# Designing a nanobody against a DUF1826 domain

A surface that mixes exposed hydrocarbon with acidic side chains poses a double problem: a binder must cover the greasy parts while leaving the charges either solvated or paired. The target here, a DUF1826 domain-containing protein from Chromobacteriaceae, presented such a surface across helices and their adjoining loops. The binder was a nanobody of 113 residues.

Target sequence: MTIAANRYASARLSDNLADLAAIFDPNVELCLYRRPPIADIAGYLCRAGRDGLPGLGWRRVLTPGEAVDAPLADLPGREALYADIAWLCDLYATLTGCDRVGARLEVLSGAMCPRFHVDRIGLRLLCCYQGPGTEWLPDAAADRARLGVDTQSGLVRDAAAIGRALPFSVLLLKGAGWPGANGGAIHRSPAPAPGEPRVLLALDAVC

Starting nanobody: QVQLQESGGGLVQPGGSLRLSCAASGTSVSSNGMGWYRQAPGKERELVASIFKYDRTLYAESVEGRFTISRDNVKNTLYLQMNSLKPEDTAMYYCRDLMKNSWGQGTQVTVSS

Folding the sequences together gives this model.
């Protein structure tokens, strides 16, 4: 199984988990691991969504191997969500070498970061469980000088090159803090659909 | 400064075994993460195996079940045990410190009758 062809080498998309190691290549700014939806998680979110996905954003510092302790409603499928968060935490810790992982599970009814931007941190893992996933702009399709301009007019040279992660895909994004980064992954939050909140997991290193 | 020196390559018949070694200085093989890459003539360099903190490993699909990455923290040496070798495993093999993006000079593995 090969990384799917991408006209822009800075983004590596694959159906194979091991290909996430491409994040260590200097010319790669982001990796996307495509995986099938997890039905028990989708079912949980559908059920919890009838009550507006109750609660505020969930935030924890996780240690790989520990059970997830989150204040989520006790509905069928919750344990599958906890297991996936724990699994993604383990994956992220494996790649980064950090002993602790900052985890945020956000329920978003608006675009959190609607402008194209680059994170300041070294590496971020994102997984959108519900709603539209993160969008990215490959480096070769961008004029990076326009990132700092208020309107960002002229930033996107090729709008057809903008990618979007499907739900459940695992996205690794280099930021400006990555050693030897080539400017980091340019990305943004998509505009939400009315009445259809995004459920987003974000993992960051706590080293 | 990081220095990585591979050894253990050679000519082997299909079905045979080799063990590659990578002696490291200026970095620790226990750091996160270390890897073996290979490059066959006319092809791009590709990941073979990587090892991370707590001995967590990732393998290319083409070598899984046949190759084993390991390390000896006392000798500061990374290993690649290569079993059931095939002609398509013929390549120059490189040791890499992933985070520091440091490479060895390579050792040739040739699998041929």
């Amino acid at each position: 199984m090969t990384i799917a062809a991408n006209r822009y080498a800075s983004a590596r998309l694959s159906d194979n988990l091991a290909d996430l190691a491409a994040i260590f290549d200097p010319n790669v700014e982001l990796c996307l691991y495509r995986r099938p939806p997890i039905a028990d998680i989708a079912g949980y979110l559908c059920r919890a969504g009838r009550d507006g996905l109750p609660g505020l954003g969930w935030r924890r510092v996780l240690t790989p191997g520990e059970a997830v302790d989150a204040p989520l409603a006790d509905l069928p499928g919750r344990e599958a969500l906890y297991a996936d968060i724990a699994w993604l935490c383990d994956l992220y810790a494996t790649l980064t070498g950090c002993d602790r992982v900052g985890a945020r599970l956000e329920v978003l009814s608006g675009a959190m970061c609607p402008r194209f931007h680059v994170d300041r941190i070294g590496l971020r893992l994102l997984c959108c469980y519900q709603g539209p996933g993160t969008e990215w702009l490959p480096d070769a399709a961008a004029d990076r000088a326009r990132l700092g301009v208020d309107t960002q007019s002229g930033l996107v040279r090729d709008a057809a090159a903008i990618g979007r992660a499907l739900p459940f895909s695992v996205l690794l994004l280099k930021g400006a803090g990555w050693p030897g980064a080539n400017g980091g992954a340019i990305h943004r939050s998509p505009a939400p659909a009315p009445g259809e909140p995004r459920v987003l997991l974000a993992l960051d290193a706590v080293c | 400064q990081v220095q990585l020196q591979e050894s253990g390559g050679g000519l082997v018949q299909p079905g045979g075994s080799l063990r590659l070694s990578c002696a490291a200085s200026g970095t620790s093989v226990s750091s996160n993460g270390m890897g073996w890459y290979r490059q066959a003539p006319g092809k791009e360099r590709e990941l073979v195996a990587s090892i991370f903190k707590y001995d967590r490993t990732l393998y290319a699909e083409s070598v899984e079940g046949r190759f084993t990455i390991s390390r000896d923290n006392v000798k500061n040496t990374l290993y690649l045990q290569m079993n059931s070798l095939k002609p398509e495993d013929t390549a120059m093999y490189y040791c890499r410190d992933l985070m520091k993006n440091s490479w060895g000079q390579g050792t040739q593995v040739t699998v041929s009758s």

All structures and effects were computed, by comparing predicted interfaces, and none was measured. Residues are numbered sequentially along each chain, not by an antibody scheme. Each candidate made one substitution in the nanobody and was compared with the parent sequence, the best design up to that point.

## 1. Phe52 to Ser

This CDR2 substitution was predicted to be strongly deleterious. Phe52 had rested against the target's Phe24, Thr94 and Leu95, whereas the serine candidate could not be placed reliably on the target. A small polar side chain probably left this largely hydrophobic patch uncovered.

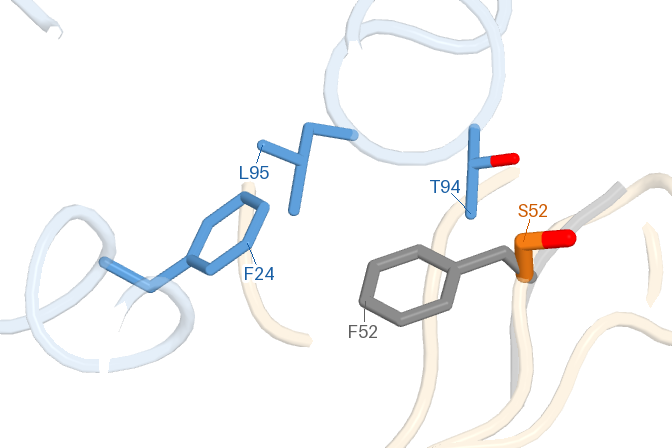
Phe52 to Ser, overlaid on the parent's pose beside target Phe24, Thr94 and Leu95, with the old side chain gray, the new one orange and target residues blue. Only one of the repeated predictions is pictured each time, with dashes for its possible hydrogen bonds; the discussion ignores those that don't recur across predictions.

## 2. Lys53 to Thr

The calculation disfavored threonine at this CDR2 position. Lys53 had formed a salt bridge with target Asp99 and lain against Gly97, hydrogen bonding to its backbone. Short and uncharged, threonine only grazed the target's Ala93, Thr94 and Gly97, suggesting that reach and charge both mattered.

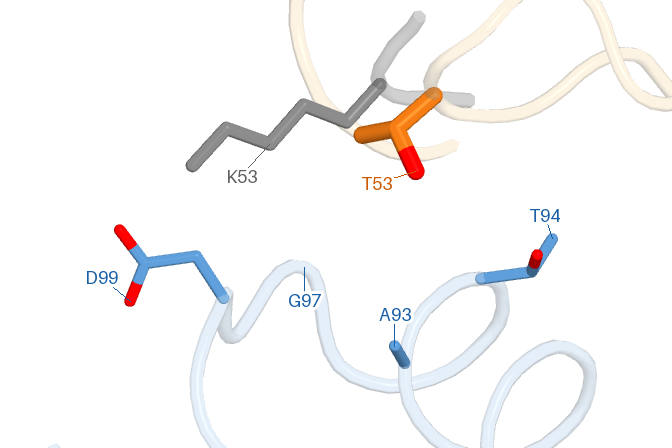
Lys53 to Thr, with target Ala93, Thr94, Gly97 and Asp99.

## 3. Leu58 to Gly

Removing this CDR2 side chain was predicted to be deleterious. Leucine had lightly touched the target's Ala18, Ala21 and Leu95, and glycine kept only a faint contact with Ala18. Even loose nonpolar cover may have helped, although glycine could also have made the backbone too flexible.

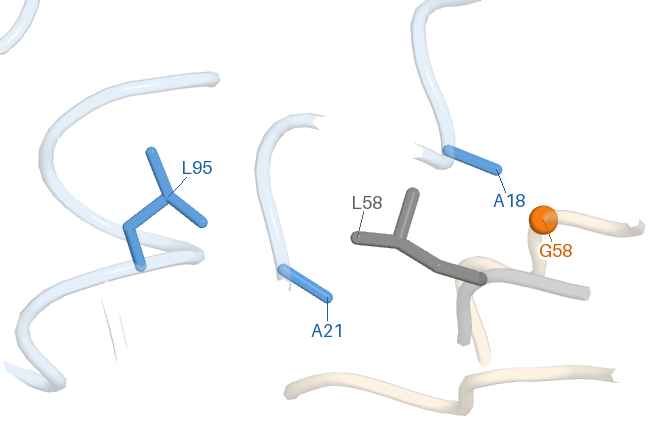
Leu58 to Gly, with target Ala18, Ala21 and Leu95.

## 4. Tyr54 to Arg

Arginine at this CDR2 position was favored by the calculation, and the candidate became the parent sequence. Tyrosine's hydrogen bond to target Asp99 gave way to a salt bridge. A guanidinium group offers a carboxylate both hydrogen bond donors and an opposite charge, which plausibly explained the gain.

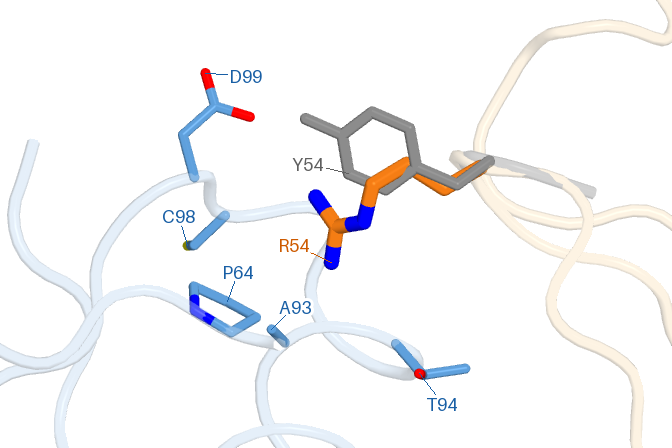
Tyr54 to Arg, with target Pro64, Ala93, Thr94, Cys98 and Asp99.

## 5. Arg56 to Lys

This exchange in CDR2 was predicted to be beneficial and was carried forward alongside Arg54. Both residues formed a salt bridge with target Asp90 and lay against Thr94, so the contacts did not explain the difference. The slimmer lysine may simply have fitted more easily.

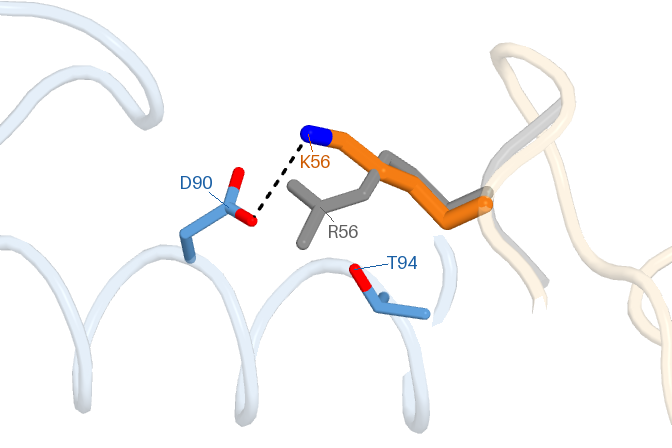
Arg56 to Lys, with target Asp90 and Thr94.

## 6. Phe52 to Lys

The calculation strongly disfavored lysine here. The ring's contacts with the target's Phe24, Thr94 and Leu95 were replaced by no dependable binding arrangement. Although the site contained acidic residues, this particular patch presumably offered a buried charge no partner.

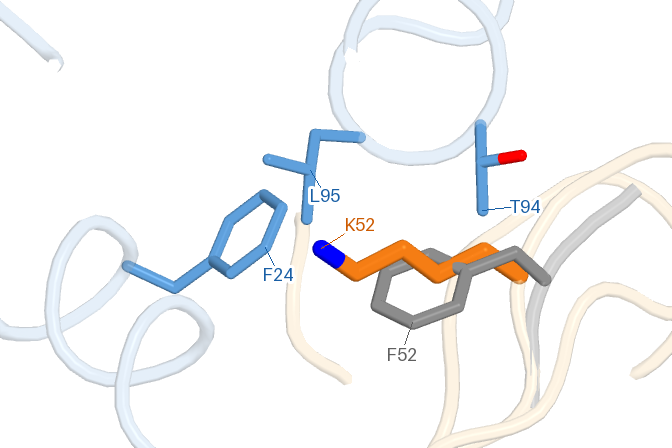
Phe52 to Lys, overlaid on the parent's pose beside target Phe24, Thr94 and Leu95.

## 7. Lys56 to Pro

Proline was predicted to be strongly deleterious. The salt bridge to target Asp90 disappeared, and contact with Thr94 became marginal. In CDR1, the nanobody's Asn32 also lost its hydrogen bonds to the backbone of target Thr94 and Leu95 and its contact with Gly97. Proline restricts the backbone as well as removing the charge, so it may have disturbed how the neighboring loops sat.

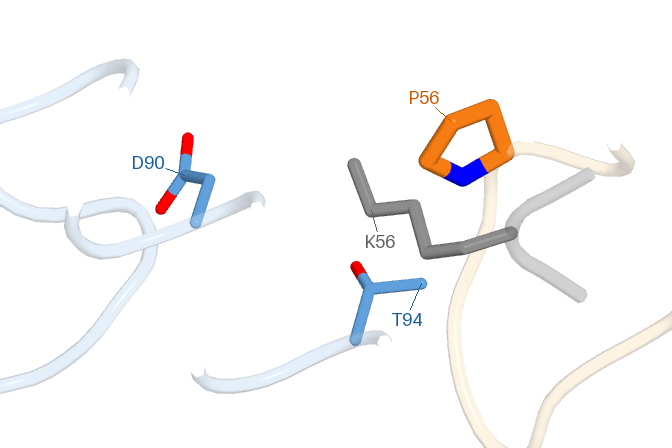
Lys56 to Pro, with target Asp90 and Thr94.

## 8. Phe52 to Glu

Glutamate, too, was strongly disfavored by the calculation. No credible pose emerged once the ring was gone from the target's Phe24, Thr94 and Leu95. Since charges of either sign fared badly, the loss of a large nonpolar group was a likelier cause than repulsion alone.

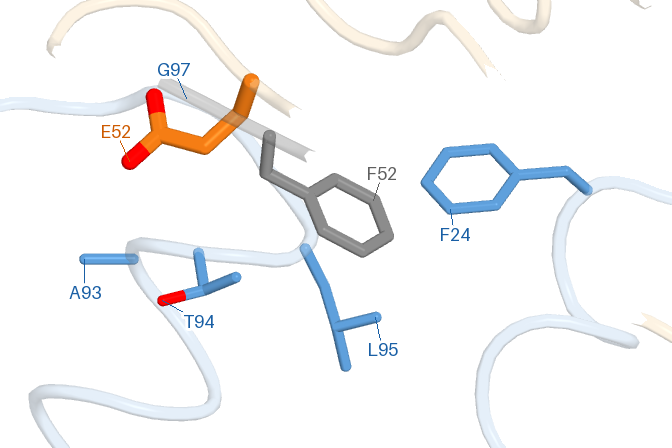
Phe52 to Glu, with target Phe24, Ala93, Thr94, Leu95 and Gly97.

## 9. Asn32 to Tyr

This CDR1 substitution was predicted to be deleterious. Asparagine had hydrogen bonded to the backbone of target Thr94 and Leu95 and nestled against Gly97, while tyrosine made no consistent contact. A compact amide probably suited the exposed backbone at this helix end better than a bulky ring. The salt bridge from the nanobody's Arg54 to target Asp99, not steadily present in the parent, reappeared but did not compensate.

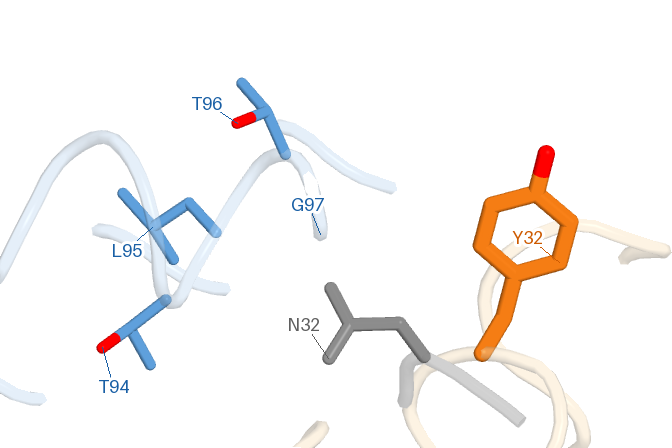
Asn32 to Tyr, with target Thr94, Leu95, Thr96 and Gly97.

## 10. Leu98 to Ile

The calculation strongly disfavored this exchange of isomers in CDR3. Both side chains touched target Phe24, but contacts elsewhere suffered. The nanobody's Arg96 lost its hydrogen bond to the Phe24 backbone, and Asn32 lost its bond to target Thr94 and its contact with Gly97. Isoleucine branches next to the backbone, which may have shifted the loop and the binder's seating.

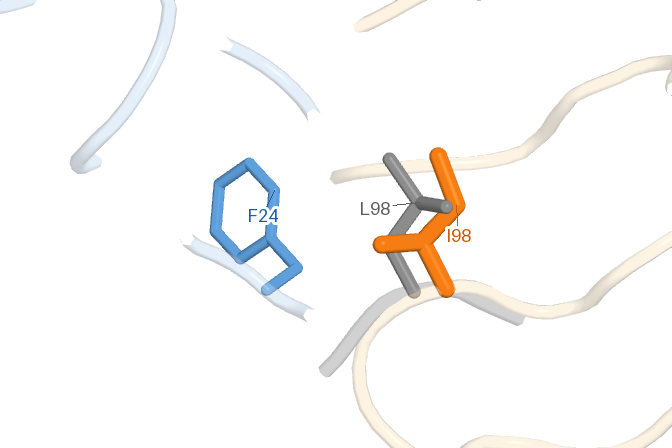
Leu98 to Ile, with target Phe24.

## 11. Tyr59 to His

Histidine at this CDR2 position was predicted to be neutral, and the parent sequence was retained. Either ring merely brushed target Ala18, consistent with a peripheral role. The nanobody's Asn32 lost contact with target Gly97, and Lys53 lost its hydrogen bond to that residue's backbone, at no evident cost.

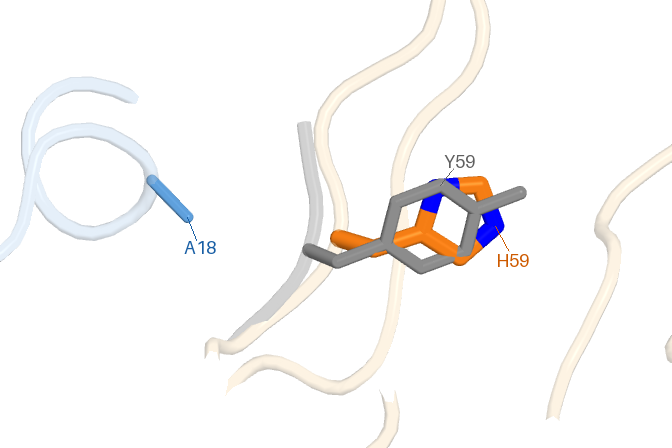
Tyr59 to His, with target Ala18.

## 12. Leu98 to Tyr

Tyrosine was predicted to be beneficial, giving a new parent sequence that also kept Arg54 and Lys56. Whereas leucine had reached only target Phe24, the ring lay against both Ala21 and Phe24, probably covering more of the nonpolar helix face. The salt bridge between Arg54 and target Asp99 also returned, while the nanobody's Met99 lost contact with target Trp178.

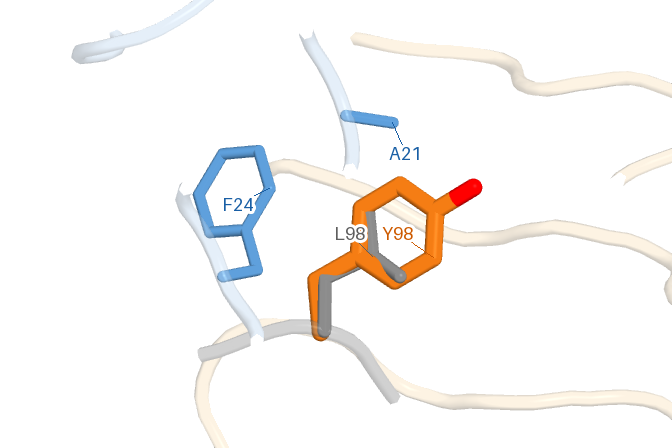
Leu98 to Tyr, with target Ala21 and Phe24.

## 13. Tyr98 to Phe

Deleting the hydroxyl was disfavored by the calculation. Phenylalanine kept the contacts with target Ala21 and Phe24, and tyrosine had shown no hydrogen bond to the target. The comparison pointed to a role for the hydroxyl, but the contacts did not reveal what it was.

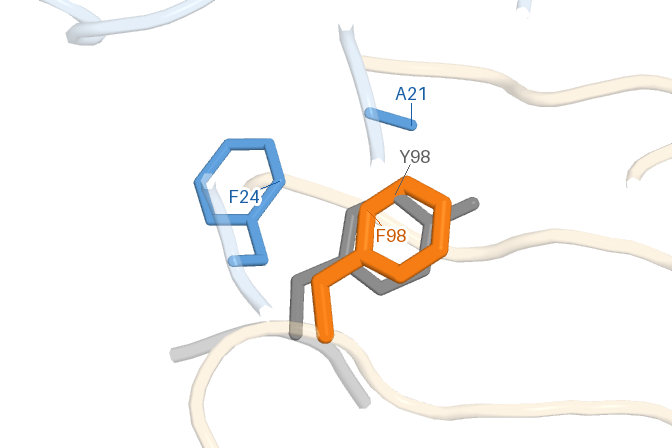
Tyr98 to Phe, with target Ala21 and Phe24.

## 14. Phe52 to Asn

Asparagine was predicted to be strongly deleterious. Without the ring against the target's Phe24, Thr94 and Leu95, the complex again had no well-defined pose. A neutral amide thus fared like serine and the charged residues, supporting the inference that this patch needed hydrophobic bulk.

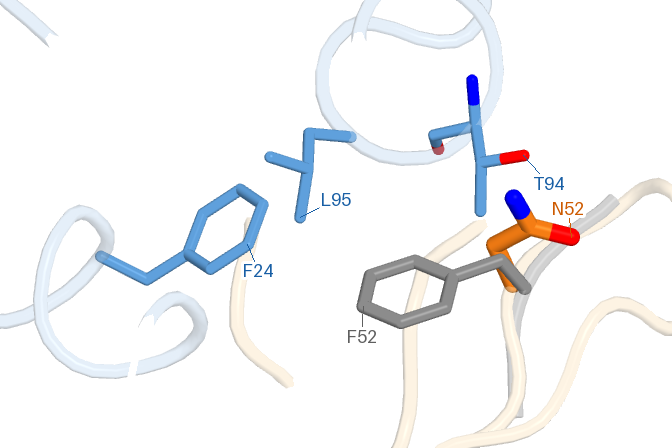
Phe52 to Asn, overlaid on the parent's pose beside target Phe24, Thr94 and Leu95.

## 15. Arg96 to His

The calculation strongly disfavored this CDR3 substitution. Arginine had done three jobs, lying against target Phe24, hydrogen bonding to its backbone and forming a salt bridge with Asp25. Histidine held no stable contact, probably because it is shorter and mostly uncharged at neutral pH.

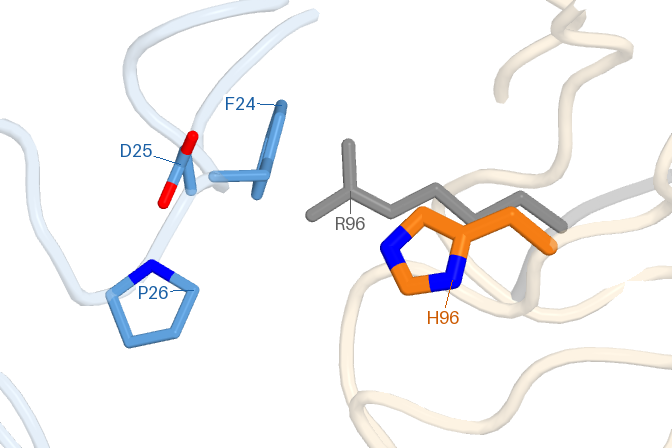
Arg96 to His, with target Phe24, Asp25 and Pro26.

## 16. Asn101 to Trp

Tryptophan at this CDR3 position was predicted to be deleterious. Like asparagine, it rested against target Pro26, so the larger ring found no additional partner. The contacts left the penalty unexplained.

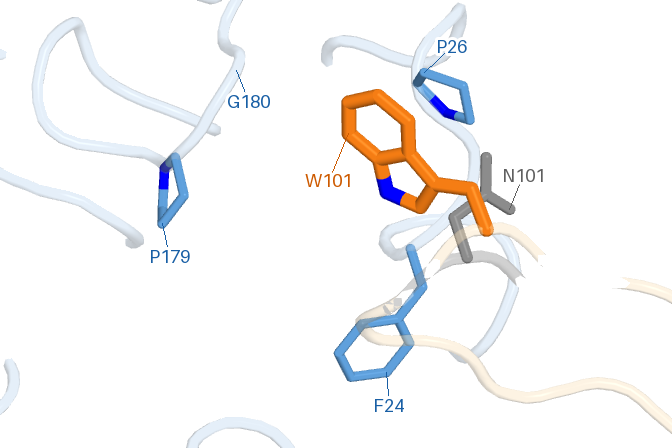
Asn101 to Trp, with target Phe24, Pro26, Pro179 and Gly180.

## 17. Tyr98 to Asp

Aspartate was disfavored by the calculation. It still touched target Phe24 but no longer reached Ala21, which the nanobody's framework residue Leu47 contacted instead. A short, charged side chain was presumably a poor cover for this nonpolar surface.

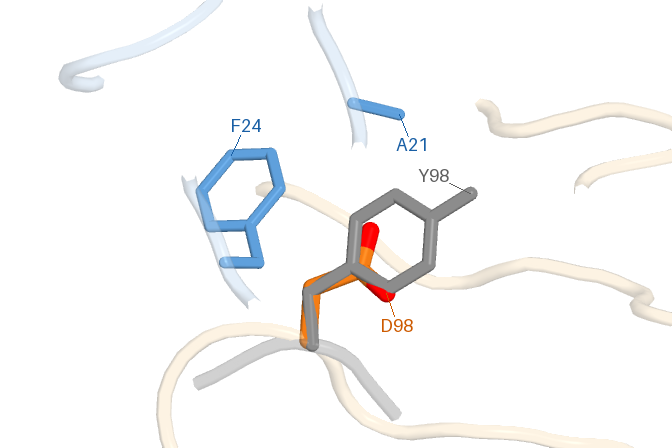
Tyr98 to Asp, with target Ala21 and Phe24.

## What the target asked of a binder

The best design was candidate 12, which carried Tyr54 to Arg, Arg56 to Lys and Leu98 to Tyr. It was strongly favored over the starting nanobody, and its interface was predicted with confidence.

Final nanobody: QVQLQESGGGLVQPGGSLRLSCAASGTSVSSNGMGWYRQAPGKERELVASIFKRDKTLYAESVEGRFTISRDNVKNTLYLQMNSLKPEDTAMYYCRDYMKNSWGQGTQVTVSS

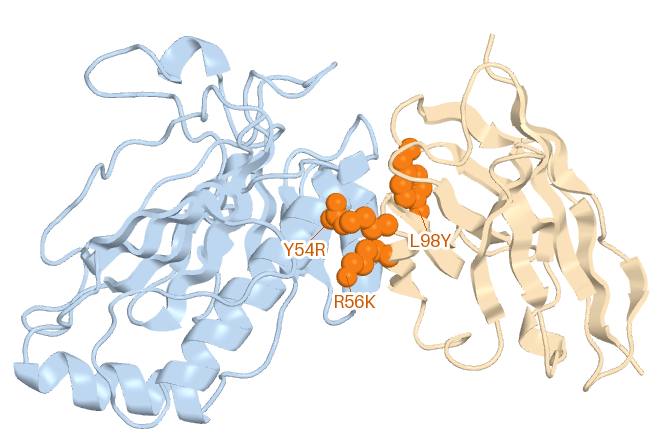
The final complex, with the target pale blue, the nanobody pale orange and the side chains that differ from the start shown as orange spheres.

The predictions favored aromatic cover around target Phe24. The nanobody's Phe52 spanned that residue, Thr94 and Leu95, while Tyr98 extended the cover to Ala21. Met99 also met target Phe24, and Leu58 lay against the target's Leu17 and Ala18.

Around this core, the predictions favored long, positive side chains facing the target's aspartates: Arg96 at Asp25, Lys56 at Asp90 and Arg54 at Asp99. Lys53 was preferred to threonine, although its contacts did not persist in the final model. The small amide of Asn32 suited the backbone of target Thr94 and Leu95.

The substitutions to avoid, by these calculations, were polar or charged residues at nanobody position 52, histidine at 96, proline at 56 and isoleucine at 98. Smaller penalties came with large rings at 32 or 101, glycine at 58, and phenylalanine or aspartate in place of Tyr98.